# Substitutions in a nanobody against an AcrR family regulator

A proline set within a helix is the most distinctive residue of this site on the target, an AcrR family transcriptional regulator. In the starting model, the nanobody's CDR1 and CDR2 met around it, while CDR3 and part of the framework held the target's proline- and glycine-rich N-terminal tail. All structures here were computer models, and effects on binding were predicted from them rather than measured.

Target sequence: MAPGTPSGRPPGRPPGRPRSSVDAEVFAATLRTVHELGYTRATVDRIAAAAGVAKTTIYRRWPSKGELITACLIDTFGPLPLTGRDRDEDLAAAIRWGVAKIGEPGVAAAFAGVFTDAVSDPALREVLTTRLQDPYRIALQEALGESEQRVLFVVDVVVGTLLHRMGITGEPMVESDVELMIDMLRHALRT

Starting nanobody: QLQLQESGPGLVKPSETLSLTCTVSGGSSDNAAYYWGWIRQPPGKGLEWIGHIFFGWLTKYEPSLENRVTISVDTSKNQFSLKLSSVTAADTAVYYCARITSDLTLDHRGQGTLVTVSS

Computed backbone of the complex, before any changes:
């Protein structure tokens, strides 16, 4: 029985979701391989070997490395931790969630790598926009009661800050940095 | 106000496919703040998780059901569905669709629909 095991309790907490699928094993191998080798050297061949599956098994599910990485990031990020009770708290929670997720092993390298690939690949850029960004944008618009334009700029600031920390500064955001970013965005949305 | 409503046949013959639809109103079924899932309660037993879908395409299923279950989304109708193939009497239960938060809490669920598997 896998982690998050079903409890049989009244519905406020669903039973846990055991790790059971080829997808889950491939995603774990993807992050591990990217963490160990970096994005460029984490080829589909190497990911398949690390996952113990044939390369054709991966290509049947994800036609390209970019699509595999995108699916892996979506699985890793999961739902925004929104309460729907207080927009300022939900904004802060979303920002802290993004910072925490990027810090998981292999995630920063995978994210930066697929971002770099998307710069010169319009098809991959559309996958990232429609499958990764848009669902989170919709969630934020509903929770914050803000326009698409303002929410997209919040995403730009958070993602841009994280990319700069990964690639240029080389240092993770500390709590005071995160608090400053939250305060700035909270203030900006009040105008 | 979010509402979830199950629909589908209440009687299914053994070996056939159980098929249910959940209609979402007051929110979007491809909202990335939530998983969209199915749970069931067999007579005299507790709630059992069947599976869920995220972003309208990323699915996870209970391992014992994995080979028989499909969850899918029709975003144009704001609906998600459950198909459970090769049913037996053990699949008789009240089936609920649910919205599930990041901490795996059901924050909304439908009224439930009884599905009886009987010849």
């Amino acid at each position: 029985m896998a982690p998050g095991t079903p409890s049989g309790r009244p519905p406020g907490r669903p039973p846990g979701r055991p790790r059971s699928s080829v997808d889950a094993e491939v995603f774990a191998a993807t992050l591990r391989t990217v963490h160990e080798l970096g994005y460029t050297r984490a080829t589909v061949d190497r990911i398949a070997a690390a996952a113990g599956v044939a390369k054709t098994t991966i290509y049947r599910r994800w036609p390209s490395k970019g699509e595999l990485i995108t699916a892996c990031l979506i699985d890793t990020f999961g739902p925004l931790p929104l309460t729907g009770r207080d927009r300022d708290e939900d904004l802060a929670a979303a920002i802290r969630w993004g910072v925490a997720k990027i810090g998981e092993p292999g995630v920063a390298a995978a994210f930066a790598g697929v971002f770099t690939d998307a710069v010169s690949d319009p098809a991959l850029r559309e996958v990232l926009t429609t499958r990764l960004q848009d669902p989170y944008r919709i969630a934020l618009q509903e929770a914050l009661g803000e326009s698409e334009q303002r929410v997209l700029f919040v995403v730009d600031v958070v993602v841009g800050t994280l990319l700069h920390r990964m690639g240029i500064t080389g240092e993770p955001m500390v709590e005071s940095d995160v608090e400053l970013m939250i305060d700035m965005l909270r203030h900006a949305l009040r105008t | 106000q979010l509402q979830l409503q199950e629909s589908g046949p209440g009687l299914v013959k053994p070996s056939e496919t159980l098929s249910l639809t959940c209609t979402v109103s007051g929110g979007s079924s491809d909202n990335a703040a939530y998983y969209w899932g199915w749970i069931r309660q067999p007579p005299g037993k507790g709630l059992e998780w069947i599976g869920h879908i995220f972003f309208g395409w990323l699915t996870k299923y209970e391992p014992s059901l994995e080979n028989r279950v499909t969850i899918s989304v029709d975003t144009s109708k704001n609906q998600f569905s459950l198909k459970l193939s090769s049913v037996t009497a053990a699949d008789t239960a009240v089936y609920y669709c649910a919205r599930i938060t990041s901490d795996l809490t059901l924050d909304h669920r439908g009224q439930g629909t009884l599905v009886t598997v009987s010849s």

Numbering is sequential along each chain and follows no antibody scheme. Each mutant was made from, and compared with, the best design so far, called the incumbent. All substitutions were in the binder.

## 1. D30Y and S102L

Together, D30Y and S102L left predicted binding about the same, so the starting design remained the incumbent. In CDR1, D30 had grazed target P135 and I138; tyrosine packed against both and hydrogen-bonded to the backbone of T130. In CDR3, leucine kept the serine's contact with target P79 and added P81. The pose shifted, however, and binder L47 and L58 lost target P11 and F27, respectively, perhaps offsetting the gains.

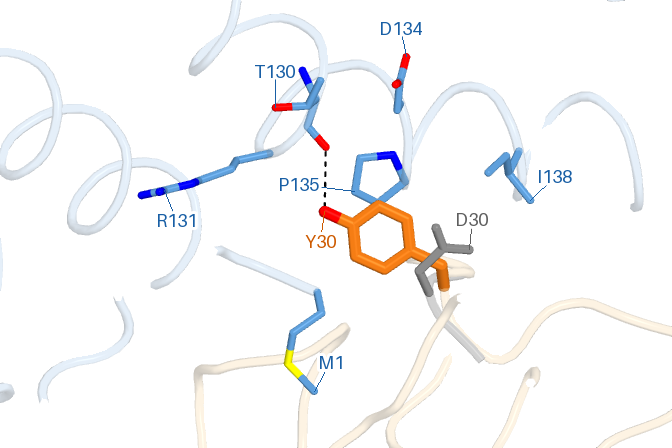
D30Y near target T130, P135 and I138, with the old side chain gray, the new one orange and target residues blue. Here and below, any dashes link polar atoms that lie close in one sampled model; a bond that most other predictions lack is treated as absent in the text.

## 2. Y34W

The Y34W mutant ranked worse. This CDR1 tyrosine only brushed target P79, and tryptophan did no more than brush P79 and L82. The pose moved, but such marginal contacts do not explain the decline.

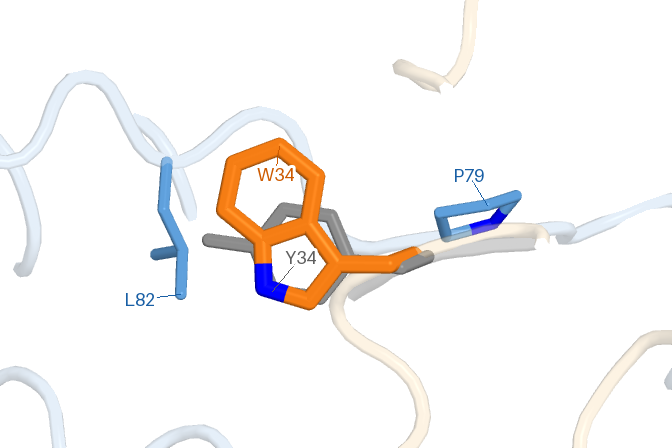
Y34W beside target P79 and L82.

## 3. A33Y and Y35D

Combining A33Y with Y35D was predicted to impair binding severely. These CDR1 residues had rested on a nonpolar stretch of target loop, the alanine on L82 and the tyrosine on P79. The mutant could not be placed reliably, so its contacts are unknown. Crowding at 33 and the exchange of a ring for a charge at 35 are both plausible causes.

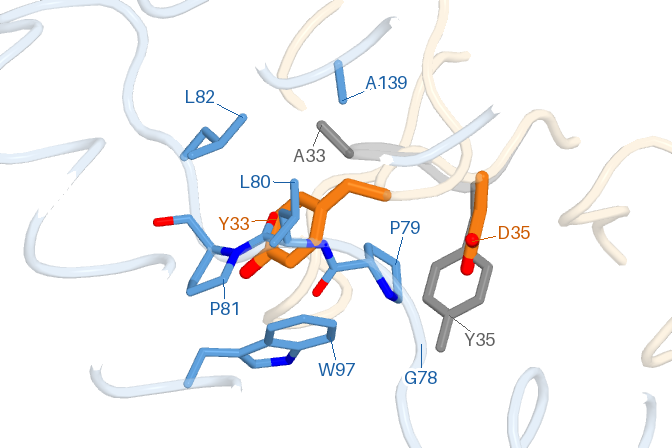
A33Y and Y35D laid onto the earlier pose, beside the target loop from G78 to L82.

## 4. W57E

With W57E, predicted affinity increased, and this mutant became the incumbent. The CDR2 tryptophan had lain against target A71 and I74, whereas glutamate just reached R131. In the shifted pose, binder L47 lost target P11, binder F55 lost target Y136, and binder K60 lost its salt bridge to target D75. An acid near an arginine may suit this spot better than a bulky ring, although the contacts alone hardly account for the gain.

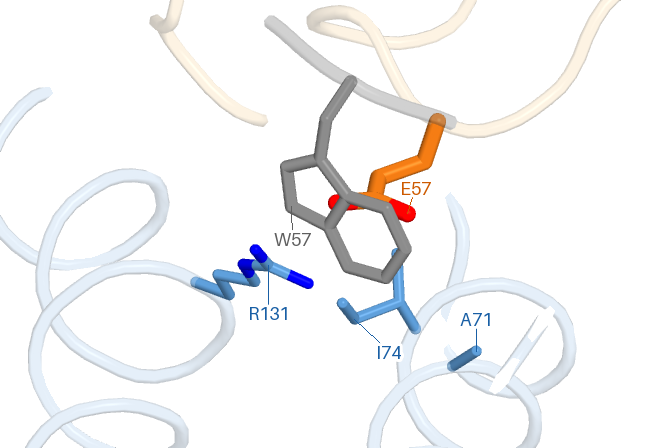
W57E with target A71, I74 and R131.

## 5. D30N

D30N was predicted to improve binding and was carried forward. Where aspartate had skimmed target P135 and I138, asparagine settled against P135 as the pose adjusted. The side chains are almost the same size, which suggests that a neutral amide is easier than a carboxylate to bring against this nonpolar patch.

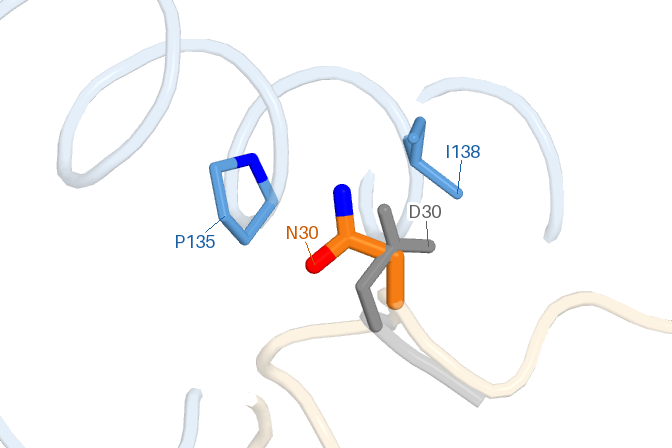
D30N next to target P135 and I138.

## 6. A33Y

On its own, A33Y made predicted binding much weaker. Tyrosine kept the alanine's contact with target L82 and added a hydrogen bond to its backbone. The binder shifted, gaining contacts with R13 and P14 in the target's tail but losing the hydrogen bond from its own S28 backbone to target E142. Alanine probably lets CDR1 sit in a way that a large ring cannot.

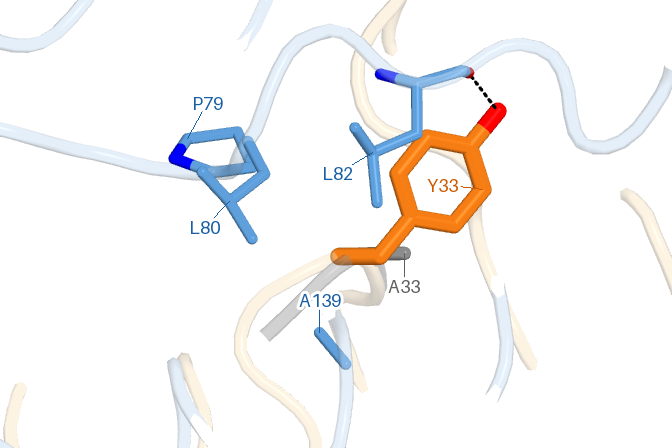
A33Y near target P79, L80, L82 and A139, with the old binder laid onto the new pose.

## 7. T105E

T105E ranked level with the incumbent and was not kept. Although this CDR3 threonine had touched target G12 in the starting model, it had no stable partner by this stage. Glutamate found none either, despite a change in pose, which fits the neutral result.

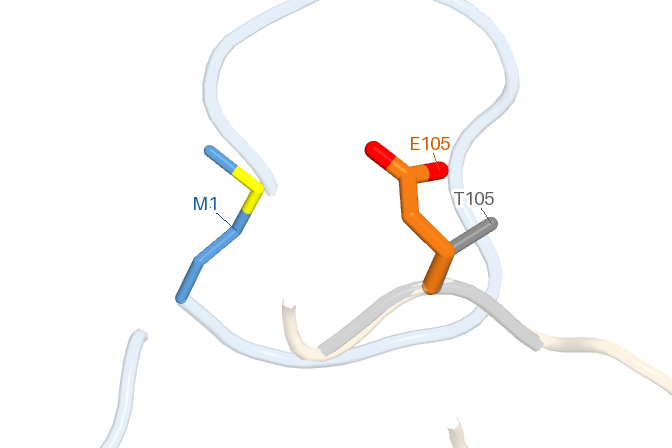
T105E and target M1, with the old binder laid onto the new pose.

## 8. L58H

Predicted affinity was essentially unchanged by L58H, and the leucine stayed. From CDR2 it had contacted target F27, I74 and D75. Histidine retained F27 and D75 but gave up I74, while binder F55 regained target Y136, apparently an even trade.

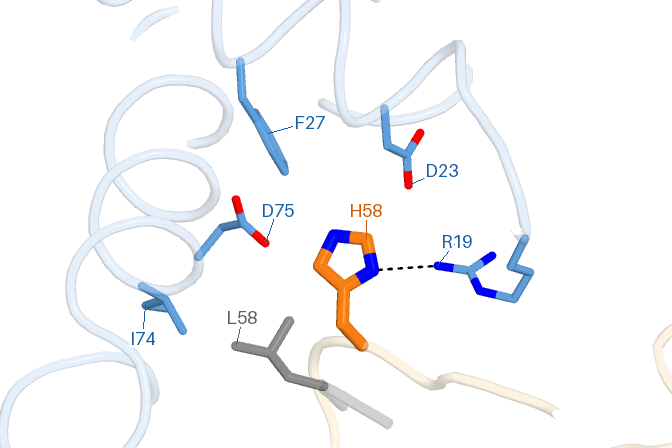
L58H among target F27, I74 and D75.

## 9. N30D and F54Y

The mutant carrying N30D and F54Y ranked far worse. Aspartate at 30 loosened the contact with target P135, undoing an earlier favorable substitution. In CDR2, tyrosine kept the phenylalanine's packing on target I74, G78 and P79 and added hydrogen bonds to Y136 and the G78 backbone, with a shift in pose. Accommodating the hydroxyl may have cost more than those bonds repaid, but F54Y was never tested alone.

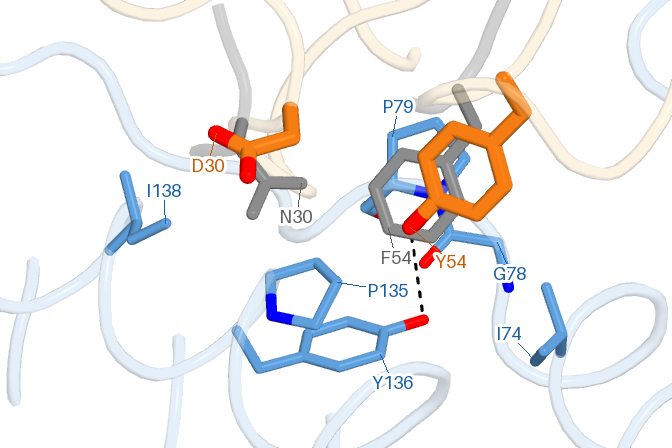
F54Y and N30D with target I74, G78, P79, P135, Y136 and I138.

## 10. N31L and S102Y

Predicted affinity decreased sharply with N31L and S102Y. In the incumbent, N31 of CDR1 lay against target I138 and A139 and hydrogen-bonded to E142, while binder S102 touched target P79. No trustworthy pose emerged for the mutant. A leucine side chain cannot make that hydrogen bond, and tyrosine might crowd the target loop, but their effects cannot be separated.

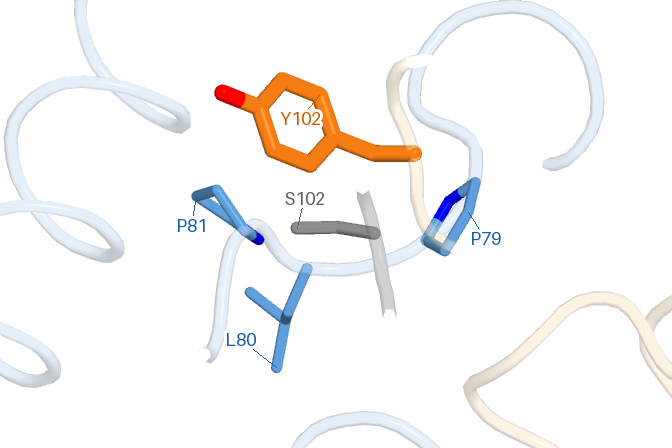
S102Y beside target P79, L80 and P81.

## 11. N31I and F55A

Pairing N31I with F55A gave far weaker predicted binding. Isoleucine abandoned the asparagine's partners, including target E142, for P135. Binder N30 lost its packing on that proline, and binder A32 its backbone hydrogen bond to it. In CDR2, F55 had covered target I74 and P135, whereas alanine scarcely reached I74. Either substitution could have unsettled the fit around the proline.

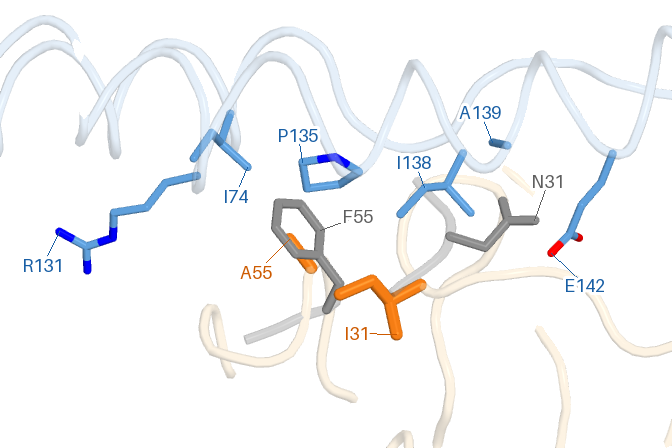
N31I and F55A with target I74, P135, I138, A139 and E142.

## 12. N31Y

N31Y alone was predicted to impair binding greatly. Tyrosine made no lasting contact where asparagine had engaged target I138, A139 and E142. Binder S28 and N30 formed new hydrogen bonds to that glutamate, but N30 and A32 again lost their respective packing and backbone bond to target P135. The asparagine thus appears to help position the whole loop.

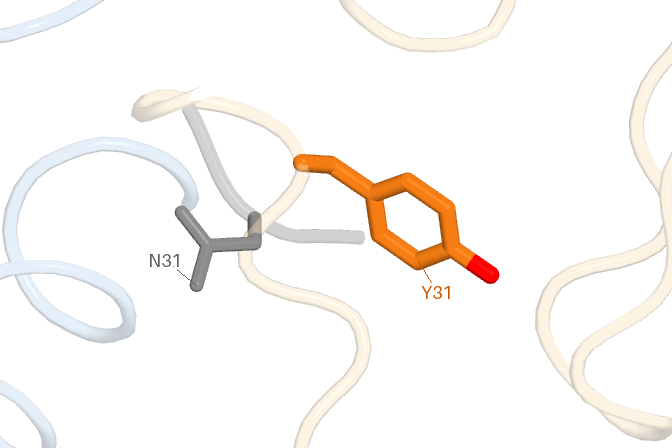
N31Y, with the old binder laid onto the new pose and no target residue near enough to draw.

## 13. N31S

N31S ranked worse than the incumbent. Serine stayed near target P135, I138, A139 and E142, but touched them only lightly and lacked the hydrogen bond to E142. The penalty was smaller than for tyrosine, as might be expected of a polar side chain that fits but is too short.

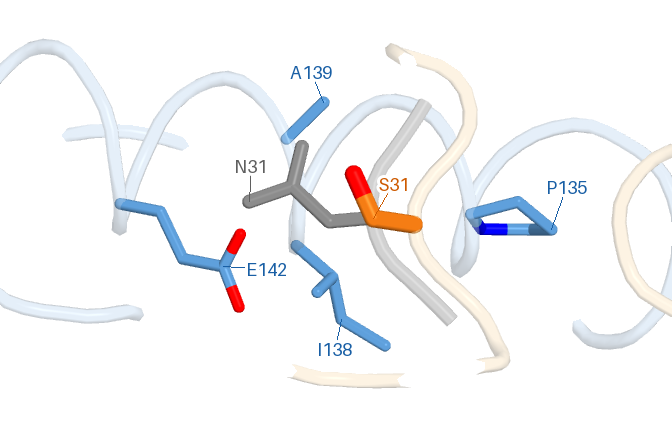
N31S facing target P135, I138, A139 and E142.

## 14. F55L and K60Y

Predicted binding was stronger with F55L and K60Y, and both passed into the new incumbent. Leucine kept the phenylalanine's contact with target P135 but released I74. Also in CDR2, K60 had been left without a steady partner, and tyrosine now lay along target G16, R17 and P18. The pose shifted, and the backbone of binder D103 gained a hydrogen bond to target R13. A flat ring suits a stretch rich in glycine and proline, though neither substitution can be credited alone.

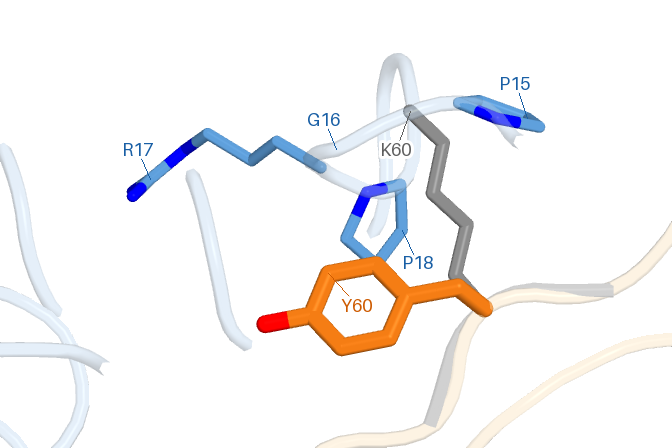
K60Y along target P15, G16, R17 and P18, with the old binder laid onto the new pose.

## 15. L55F and L104F

When L55F was combined with L104F, predicted affinity decreased. Phenylalanine at 55 recovered target I74, and at 104, in CDR3, it added target R13 and P15 to the leucine's contacts with P14 and G16. Binder N30 and E57 also gained packing. These added contacts do not explain the loss, and either substitution could be responsible.

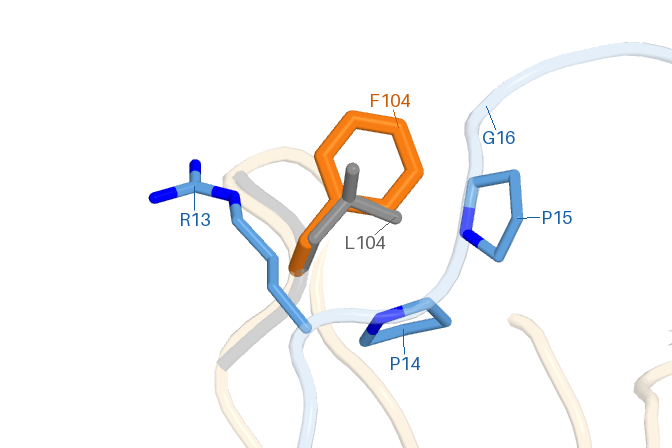
L104F against target R13, P14, P15 and G16.

## 16. L55K

L55K led to weaker predicted binding. Lysine retained target P135, reached I74 and hydrogen-bonded to the backbones of R131 and L132. Elsewhere, binder N30 gained target I138, while binder D103 lost its bond to target R13. Backbone bonds may have been poor compensation for partly burying a charge, especially beside an arginine.

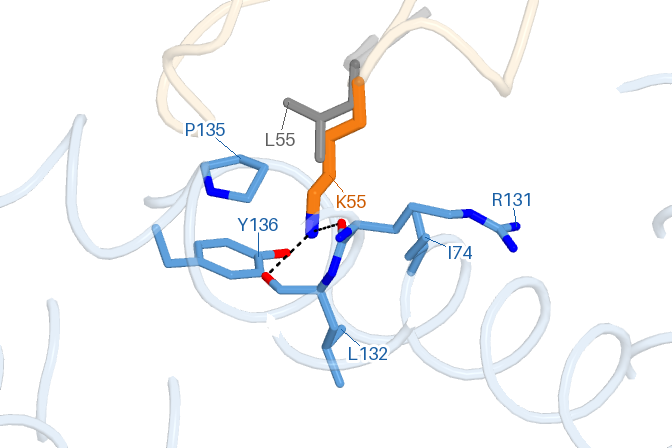
L55K among target I74, R131, L132, P135 and Y136.

## 17. S28R and F54S

S28R with F54S ranked far worse. In CDR1, arginine lay against target I138, and the serine's backbone hydrogen bond to E142 was gone. Serine at 54 gave up the ring's packing on target I74, G78 and P79 for a glancing contact with D75. Binder N30, E57 and L58 lost their respective interactions with target P135, R131 and I74, while the framework gained target R9 and P10. Removing the ring is a plausible cause, but its effect was not isolated.

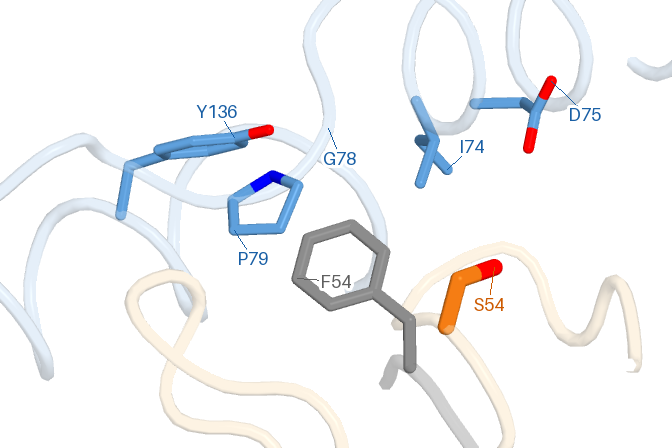
F54S with target I74, D75, G78, P79 and Y136.

## The best design and what the target wants

The best design was mutant 14, which carried D30N, F55L, W57E and K60Y. It ranked far better than the start, and its interface was predicted with confidence.

Final nanobody: QLQLQESGPGLVKPSETLSLTCTVSGGSSNNAAYYWGWIRQPPGKGLEWIGHIFLGELTYYEPSLENRVTISVDTSKNQFSLKLSSVTAADTAVYYCARITSDLTLDHRGQGTLVTVSS

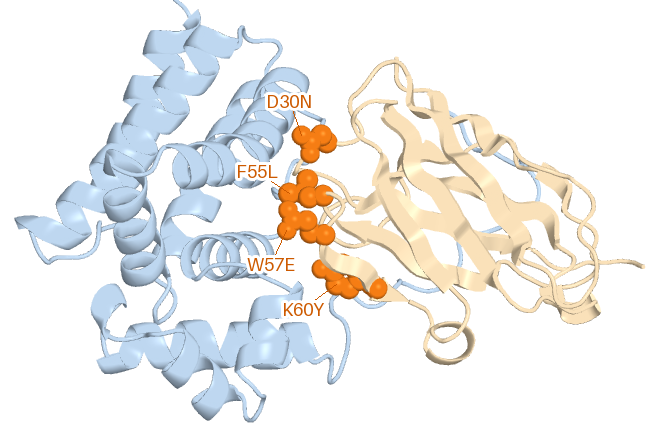
The final complex, with the target pale blue, the binder pale orange and side chains that differ from the start as orange spheres.

The predictions favor a closely fitted CDR1. That means a neutral asparagine at 30 against target P135, asparagine at 31 to bond with target E142, and a small alanine at 33 against target L82. Binder A32 supplied backbone hydrogen bonds to target L80 and P135, and binder Y35 covered target P79.

In CDR2, they favor phenylalanine at 54 over target I74, G78 and P79, and glutamate at 57, which formed a salt bridge with target R131 in the final model. Leucine at 55 and tyrosine at 60 were favored as a pair, the first on target P135 and the second on the target's tail, which binder L47, W49, H52, I100 and L104 also held. Positions 58 and 105 tolerated the substitutions tried.

The predictions argue against replacing N31, adding bulk at 33 or 34, or placing an aspartate at 30 or a lysine at 55. Changing F54 also looks risky, though it was only tried alongside other substitutions. Extra contacts were a poor guide on their own, since several mutants gained packing or hydrogen bonds and still ranked worse.